Biochemist: How does a binder grip a hydrophobic patch bordered by acidic side chains? That is the problem posed by this site on a co-chaperone DjlA N-terminal domain-containing protein from unclassified Quinella.

The target is: MFIAGLSKEQQEKFLNLAYTMVYADGRLDEREQLLFTGYSVEVDPSIDMTQVHAVDYAETLAAFDECSVADKQKIFFELYAIALVDESYPESEKVLVELAKERFQISDDKMAAMRAAFENFCDAYKKLVKVVVE

The starting 88-residue minibinder is: MSKHEKYLVSFLERNPGMSQDSLIQSVVLKAAARRRRREANGEEDEDEDDEEDLLPYDANGNPLSAQELVDLARKAYSIYMREKAKNQ

In silico complex, binder last:
Amino acid sequence: MFIAGLSKEQQEKFLNLAYTMVYADGRLDEREQLLFTGYSVEVDPSIDMTQVHAVDYAETLAAFDECSVADKQKIFFELYAIALVDESYPESEKVLVELAKERFQISDDKMAAMRAAFENFCDAYKKLVKVVVE
Amino acid sequence: MSKHEKYLVSFLERNPGMSQDSLIQSVVLKAAARRRRREANGEEDEDEDDEEDLLPYDANGNPLSAQELVDLARKAYSIYMREKAKNQ
Repeated sequence: MFIAGLSKEQQEKFLNLAYTMVYADGRLDEREQLLFTGYSVEVDPSIDMTQVHAVDYAETLAAFDECSVADKQKIFFELYAIALVDESYPESEKVLVELAKERFQISDDKMAAMRAAFENFCDAYKKLVKVVVE
Repeated sequence: MSKHEKYLVSFLERNPGMSQDSLIQSVVLKAAARRRRREANGEEDEDEDDEEDLLPYDANGNPLSAQELVDLARKAYSIYMREKAKNQ
């Protein structure tokens, strides 16, 4: 959703962060594969998705220390959205989101606002689907 | 110091320069991987030979929660840094 606004380098690092978050045992399930298919549509088309790999999450987060507040918020939200929609690893993803929140200095109020806005968006989308396909 | 705290301190000694956040991510990711394997197999995970004792169970045989693992990792890191400071 907000990944398209990031630089190619930021997109590559984000993809590796997202992969590390969901890649618990060397596999991606079907839903996680669809997630990365969605990212492939948003990112710079020159990015080779087969090169996405697990990284040290904490060290890779540190590579964003010099980014703008706005870019940090975009990256944080996209990681947080994974945890909000992916029910495979709720506890580990919550911890990883908290590490990103602390590193990027995302306030509790900002995080709560992101969650509320995202949940409203998802609810609106579900209502639209219902009207269109039922 | 608990057996698992001792193990994590020893792990940190073998991995100098590891940050607290890197330790935290390591324990929670290993726990997620073990849980996924157990769900796929439908049984208790019998991982062989395990330097992977980063994933402790409580006295009842239940896996520690992610928060309990984070707390354990933070305690082990604090002990490690305190011992390191004494020995310098």

Structural biologist: Every structure and binding outcome here is computed, not measured. The binder's second helix lies across target Val95, Leu96 and Leu99 and reaches Tyr89, while its fourth helix meets target Glu91 and Val95.

Biochemist: The first round changes binder Ala33 to Asn, Arg35 to Ala and Ala66 to Glu. The original alanines touch target Ala24 and Glu91, respectively; Arg35 has no steady partner. Would the binder hold more firmly?

Structural biologist: No, far less firmly in the prediction, with no reliable placement. Glu66 may repel target Glu91, though no change is isolated.

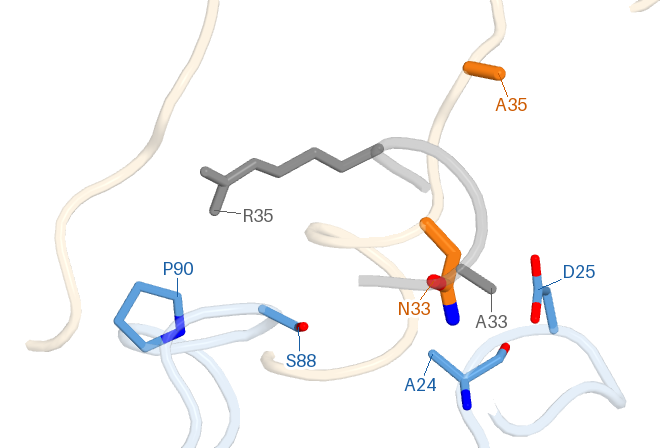
Ala33 to Asn and Arg35 to Ala are overlaid on the earlier pose near target Ala24 and Asp25, with old side chains gray, new ones orange and target residues blue. Only one of the repeated predictions is pictured each time, with dashes for its possible hydrogen bonds; the text goes by what most predictions agree on, which may be fewer bonds.

Biochemist: Suppose we change Ser22 to Lys, Val28 to Tyr, Ala32 to Trp and Arg37 to Asn. On the target, Ser22 hydrogen-bonds to Asp56, Val28 meets Ser92 and Val95, Ala32 meets Tyr89, and Arg37 grazes Asp25. An upgrade?

Structural biologist: No, a large predicted downgrade, without a convincing complex. The aromatic rings may crowd closely fitting surfaces.

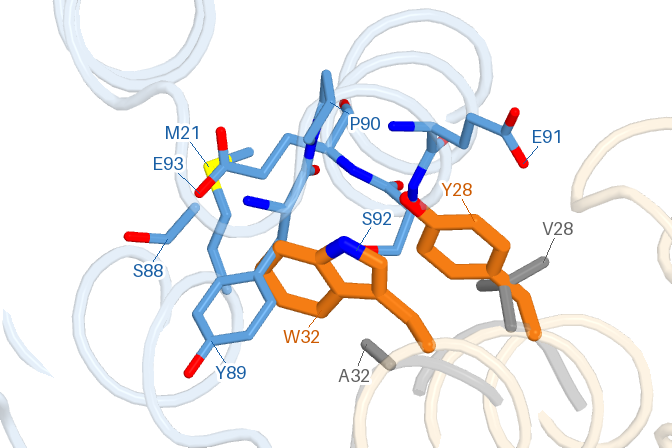
Ala32 to Trp and Val28 to Tyr are overlaid on the earlier pose near target Tyr89 and Ser92.

Biochemist: Take Asp21 to Glu, Arg36 to Leu, Ser65 to Asn and Ala66 to Glu. Asp21 touches target Leu99, while Ser65 and Ala66 adjoin target Glu91. Arg36 forms salt bridges with target Asp29 and Glu32 and hydrogen-bonds to Tyr89. Is binding raised, lowered or preserved?

Structural biologist: Predicted binding is sharply lowered, and the pose is uncertain. Leucine cannot replace arginine's polar interactions, which may contribute.

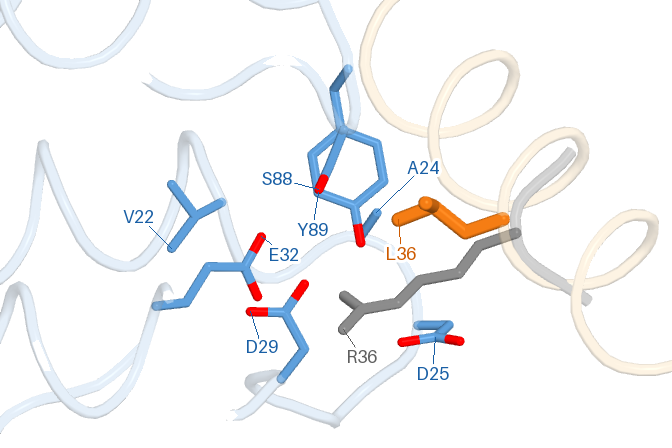
Arg36 to Leu is overlaid on the earlier pose near target Asp29, Glu32 and Tyr89.

Biochemist: Do Val28 to Leu, Arg37 to Tyr and Ala66 to His strengthen or weaken binding? The originals sit by target Val95, Asp25 and Glu91, respectively.

Structural biologist: They are predicted to weaken it greatly. No dependable contacts emerge; extra bulk at binder positions 28 and 66 is one possible cause.

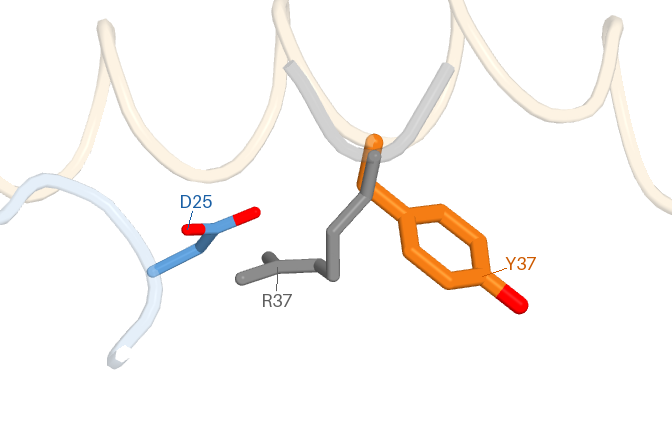
Arg37 to Tyr is overlaid on the earlier pose beside target Asp25.

Biochemist: Consider Gln25 to Arg, Ala32 to Phe and Arg36 to Leu. Gln25 hydrogen-bonds to target Asp56 and the backbone of Tyr57 and Ala58; the others rest against target Tyr89. Would the grip tighten?

Structural biologist: No, the modelled grip is far looser, with no trustworthy pose. Altering both neighbours of target Tyr89 may spoil the fit around its ring.

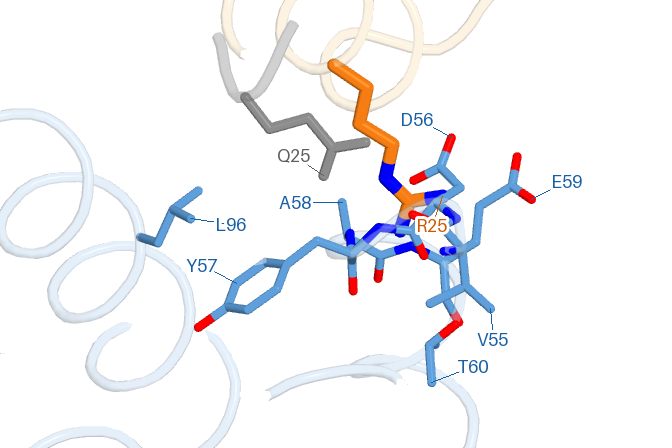
Gln25 to Arg is overlaid on the earlier pose near target Asp56 and Tyr57.

Biochemist: Would Gln25 to Phe, Ala33 to Leu and Arg37 to Gly be an upgrade? Those positions face target Asp56, Ala24 and Asp25.

Structural biologist: No, a steep computed downgrade that leaves the placement unresolved. Glycine's flexibility could destabilize the binding helix.

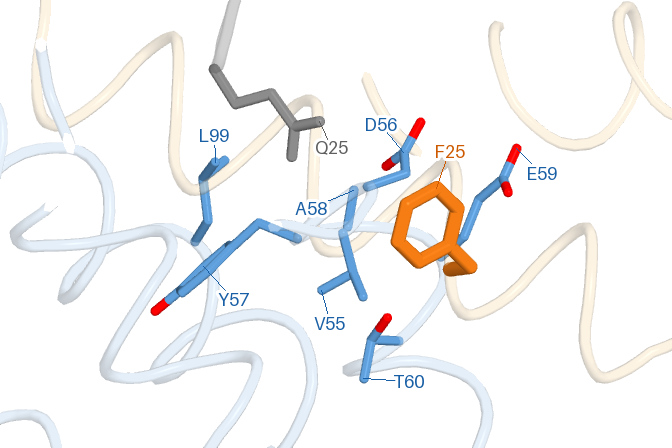
Gln25 to Phe is overlaid on the earlier pose near target Asp56, Tyr57 and Leu99.

Biochemist: What do Ser22 to Pro, Ala32 to Ser, Ala33 to Val and Ser65 to Lys do to binding? Their target neighbours are Asp56, Tyr89, Ala24 and, marginally, Glu91.

Structural biologist: They lower it greatly in the prediction, and no clear pose emerges. Proline removes serine's hydrogen-bonding hydroxyl and may distort the helix.

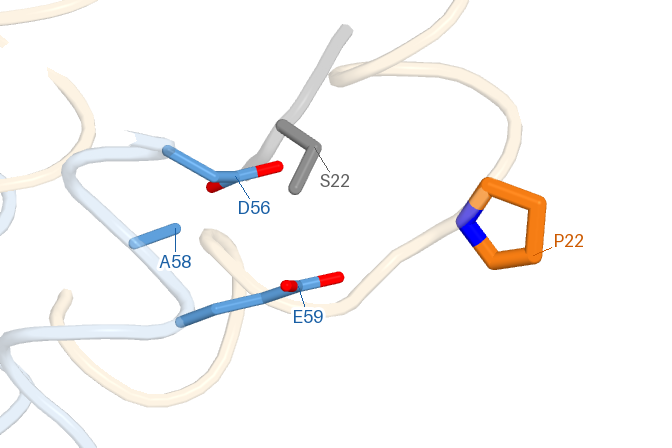
Ser22 to Pro is overlaid on the earlier pose near target Asp56 and Glu59.

Biochemist: Next come Asp21 to Asn, Leu29 to Thr and Ala66 to Arg, at contacts with target Leu99, Leu96 and Glu91. Stronger or weaker?

Structural biologist: Predicted to be much weaker, without a credible interface. Threonine, shorter and more polar than leucine, may cover target Leu96 poorly.

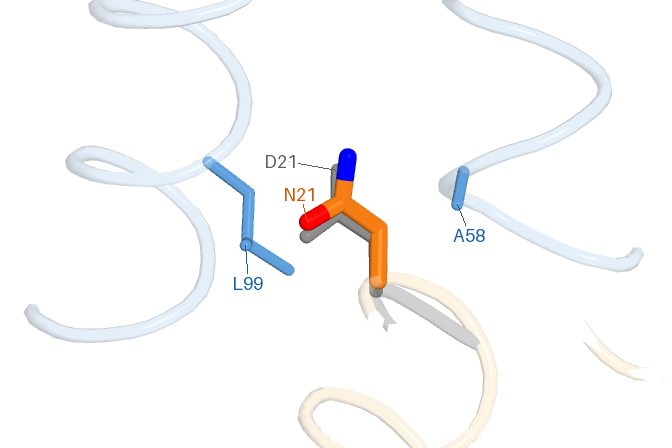
Asp21 to Asn is overlaid on the earlier pose near target Ala58 and Leu99.

Biochemist: Would it hold more firmly with Val28 to Pro, Ala33 to Leu, Arg35 to Phe and Ser65 to Thr? On the target, Val28 meets Ser92 and Val95, Ala33 meets Ala24, and Ser65 brushes Glu91; Arg35 lacks a partner.

Structural biologist: No, the expected hold is far weaker and the pose unreliable. Proline within a helix breaks backbone hydrogen bonding, making it a plausible culprit.

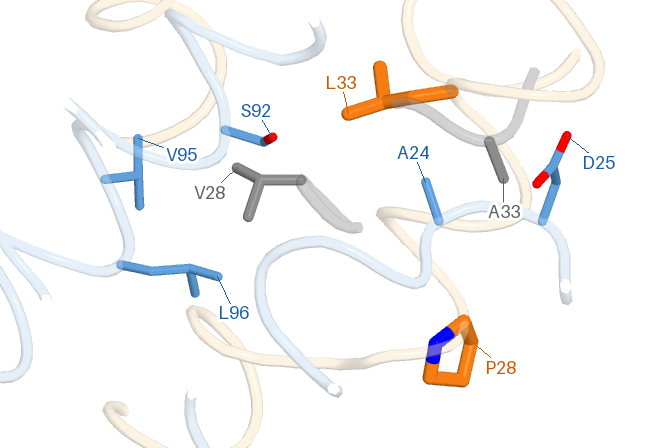
Val28 to Pro and Ala33 to Leu are overlaid on the earlier pose near target Val95 and Ala24.

Biochemist: Suppose we change Gln25 to Val, Ala32 to Ile and Ala33 to Leu, where the binder touches target Asp56, Tyr89 and Ala24. An upgrade?

Structural biologist: No, a predicted downgrade, though milder than the preceding ones. The placement is doubtful; replacing both alanines with branched hydrophobic residues may fit the target's loops poorly.

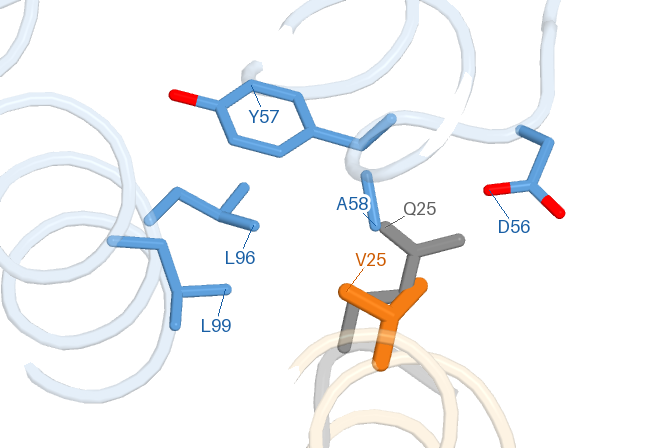
Gln25 to Val is shown near target Asp56, Tyr57 and Leu96.

Biochemist: How does binding respond to Ser2 to Thr, Gln25 to Leu, Val28 to Leu and Ala85 to Ser? Only Gln25 and Val28 steadily touch the target, around Tyr57 and Val95.

Structural biologist: Computed binding falls a long way, with no settled pose. The leucines are the likelier cause, since they alter the interface.

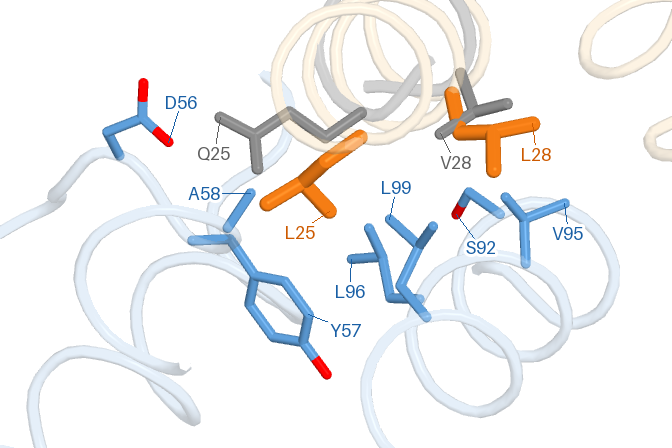
Gln25 to Leu and Val28 to Leu are overlaid on the earlier pose near target Tyr57 and Val95.

Biochemist: Do Asp21 to Asn, Ile24 to His, Gln25 to Arg and Ser65 to Tyr strengthen or weaken it? The first two touch target Leu99, Gln25 bonds to target Asp56, and Ser65 skims target Glu91.

Structural biologist: They are predicted to weaken it severely, leaving no dependable contacts. Histidine may suit target Leu99 less well than hydrophobic isoleucine does. The starting design is still the incumbent.

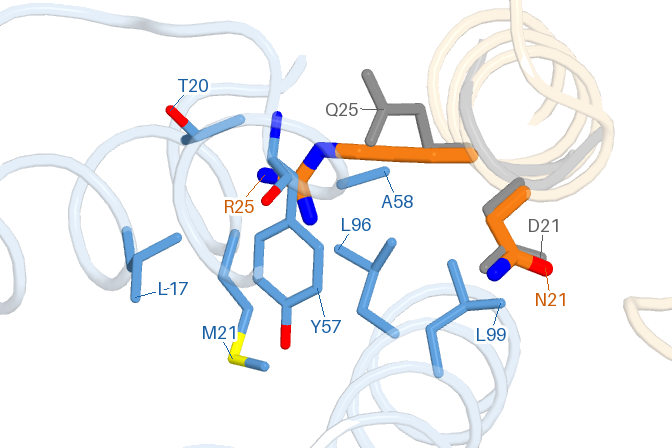
Gln25 to Arg and Asp21 to Asn are overlaid on the earlier pose near target Tyr57 and Leu99.

Biochemist: Take Gln25 to Val, Ala33 to Arg, Arg34 to Tyr and Leu69 to Gln. Gln25 bonds around target Asp56, Ala33 touches target Ala24, and the others lack steady partners. Would the binder hold more firmly?

Structural biologist: Yes, far more firmly in the prediction, and this becomes the incumbent. Val25 nestles against target Tyr57 and Leu96. Arg33 hydrogen-bonds to target Tyr23 and lies against it and Asp25. Tyr34 only grazes that tyrosine, Gln69 makes no steady contact, and binder Asp21 is no longer close to the like charge of target Glu102.

Valine plausibly extends the hydrophobic contact while arginine reaches a polar, acidic loop. Val25 also appears in a losing round, so it does not guarantee a gain, and the credit belongs to the combination.

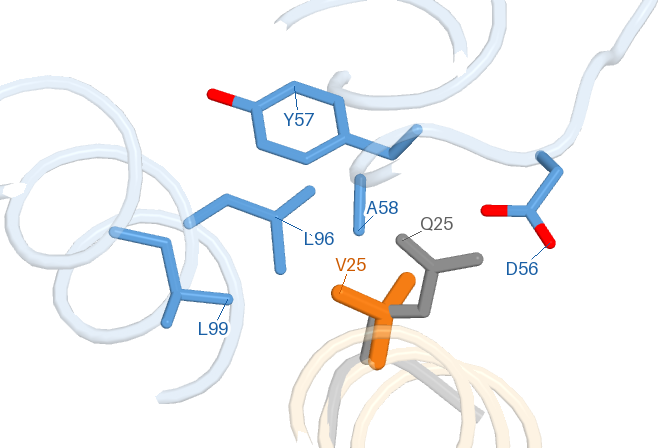
Gln25 to Val is shown with target Tyr57, Leu96 and Leu99.

Biochemist: On that incumbent, suppose we change Lys6 to Arg, Lys30 to Arg and Pro56 to Ala. Only Lys30 reaches the target, brushing Tyr23. An upgrade?

Structural biologist: Yes, a predicted upgrade, and all three carry forward. None makes a steady target contact, so direct interactions do not explain it. Elsewhere, Leu29 now settles against target Leu96 and Arg33 bonds to the backbone of target Tyr23. Removing proline from the binder's third helix might steady the fold.

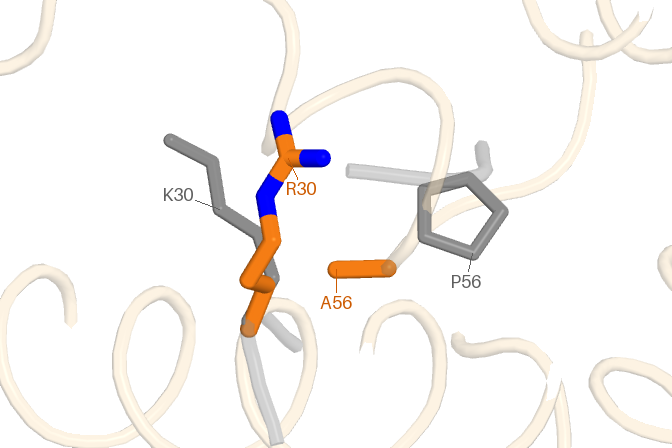
Lys30 to Arg and Pro56 to Ala are shown, with no target residue close enough to draw.

Biochemist: Do Ser22 to Arg, Ile24 to Arg, Arg36 to Ser and Ala66 to Arg raise, lower or preserve binding? Ile24 skims target Val95 and Leu99; the others hydrogen-bond to target Asp56, Tyr89 and Glu91, Ala66 through its backbone.

Structural biologist: They lower predicted binding drastically, with no reliable pose. Even near acidic residues, added positive charge may not repay crowding and lost hydrogen bonds.

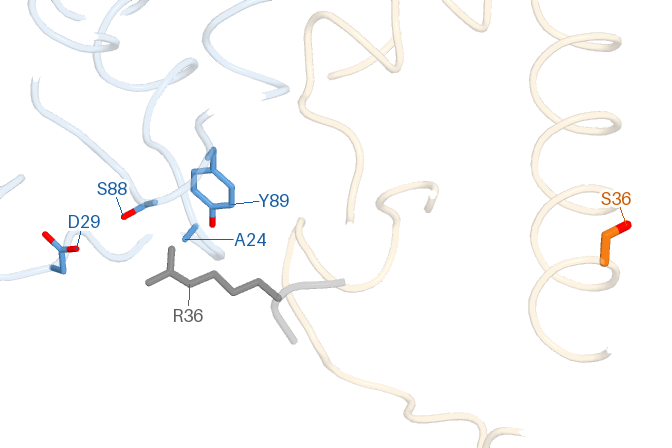
Arg36 to Ser is overlaid on the earlier pose near target Asp29 and Tyr89.

Biochemist: Consider Asp21 to Ile, Leu29 to Phe, Ala32 to Arg and Ala66 to Lys, at contacts with target Leu99, Leu96, Tyr89 and Glu91. Stronger or weaker?

Structural biologist: Predicted to be far weaker, and the arrangement is uncertain. Long side chains replacing the alanines may hold the surfaces apart.

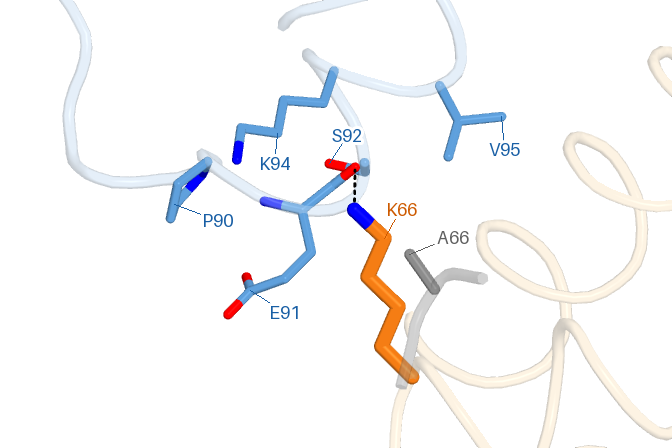
Ala66 to Lys is shown near target Glu91 and Lys94.

Biochemist: Would the grip tighten with Ile24 to Val, Leu29 to Ser, Ala66 to Met and Val70 to Met? Ile24 grazes target Val95 and Leu99; the others meet target Leu96, Glu91 and Val95.

Structural biologist: No, the modelled grip loosens greatly, without a convincing complex. Serine probably sacrifices hydrophobic contact, and the methionines may crowd the fourth helix's approach.

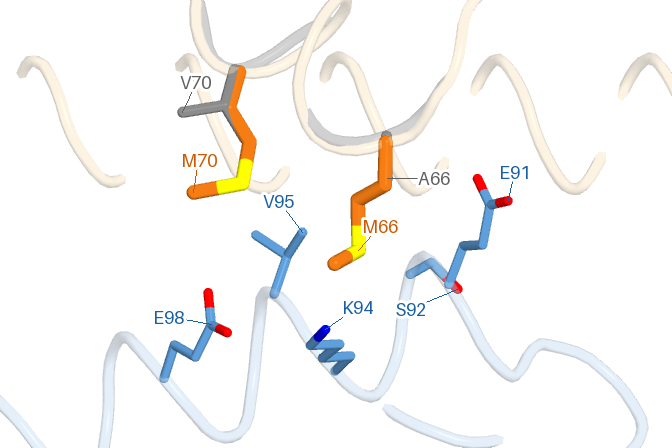
Ala66 to Met and Val70 to Met are overlaid on the earlier pose near target Glu91 and Val95.

Biochemist: Suppose we change Arg33 to Leu, Arg36 to Ser and Arg37 to Ala. On the target, Arg33 bonds to the backbone of Thr20 and Tyr23, Arg36 bonds to Tyr89, and Arg37 forms a salt bridge with Asp25. An upgrade?

Structural biologist: No, a large predicted downgrade. Leu33 touches target Ala24 and Asp25, Ser36 keeps a hydrogen bond and contact with target Tyr89, and Ala37 has no steady partner. Losing the backbone bonds and the salt bridge together is the likely cost.

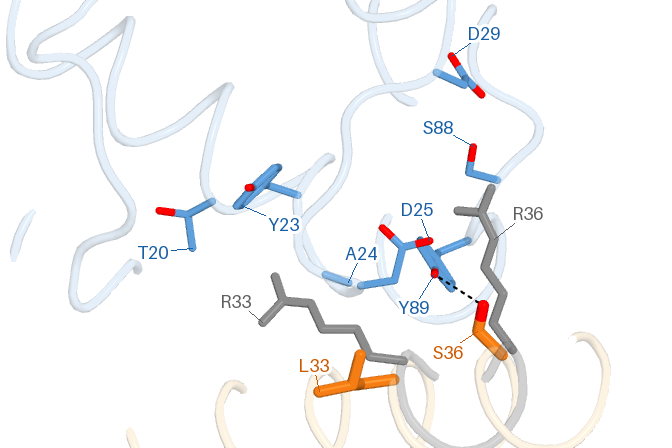
Arg36 to Ser and Arg33 to Leu are shown near target Tyr23, Asp25 and Tyr89.

Biochemist: Which design comes out best overall?

Structural biologist: The incumbent carrying Gln25 to Val, Ala33 to Arg, Arg34 to Tyr and Leu69 to Gln, followed by Lys6 to Arg, Lys30 to Arg and Pro56 to Ala. It is predicted to bind far better than the start, with a confidently modelled interface.

Its sequence is: MSKHERYLVSFLERNPGMSQDSLIVSVVLRAARYRRRREANGEEDEDEDDEEDLLAYDANGNPLSAQEQVDLARKAYSIYMREKAKNQ

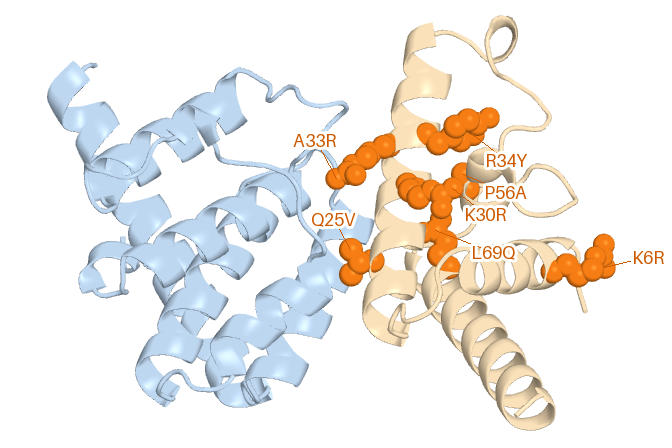
The whole final complex shows the target in pale blue and the binder in pale orange, with side chains that differ from the start as orange spheres.

Biochemist: So what does this target want from a binder?

Structural biologist: The predictions favor a modestly sized hydrophobic centre: binder Val25, Val28, Leu29 and Val70 covering target Tyr57, Ser92, Val95 and Leu96. They favor small residues where the surfaces approach closely, with Ala32 against target Tyr89 and Ala66 against target Glu91. At one end, binder Asp21 touches target Leu99 and Ser22 hydrogen-bonds to target Asp56. At the other, long hydrogen-bond donors suit the site: Arg33 for the backbone of target Thr20 and Tyr23, Arg36 for target Tyr89, and Arg37 for the charge of target Asp25.

Because the changes come in groups, these preferences are inferences. With that caution, the predictions argue against bulk at binder positions 28, 32 and 66, small polar residues at 29, proline or glycine in the binding helix, and stripping away the arginines that reach the target's loops.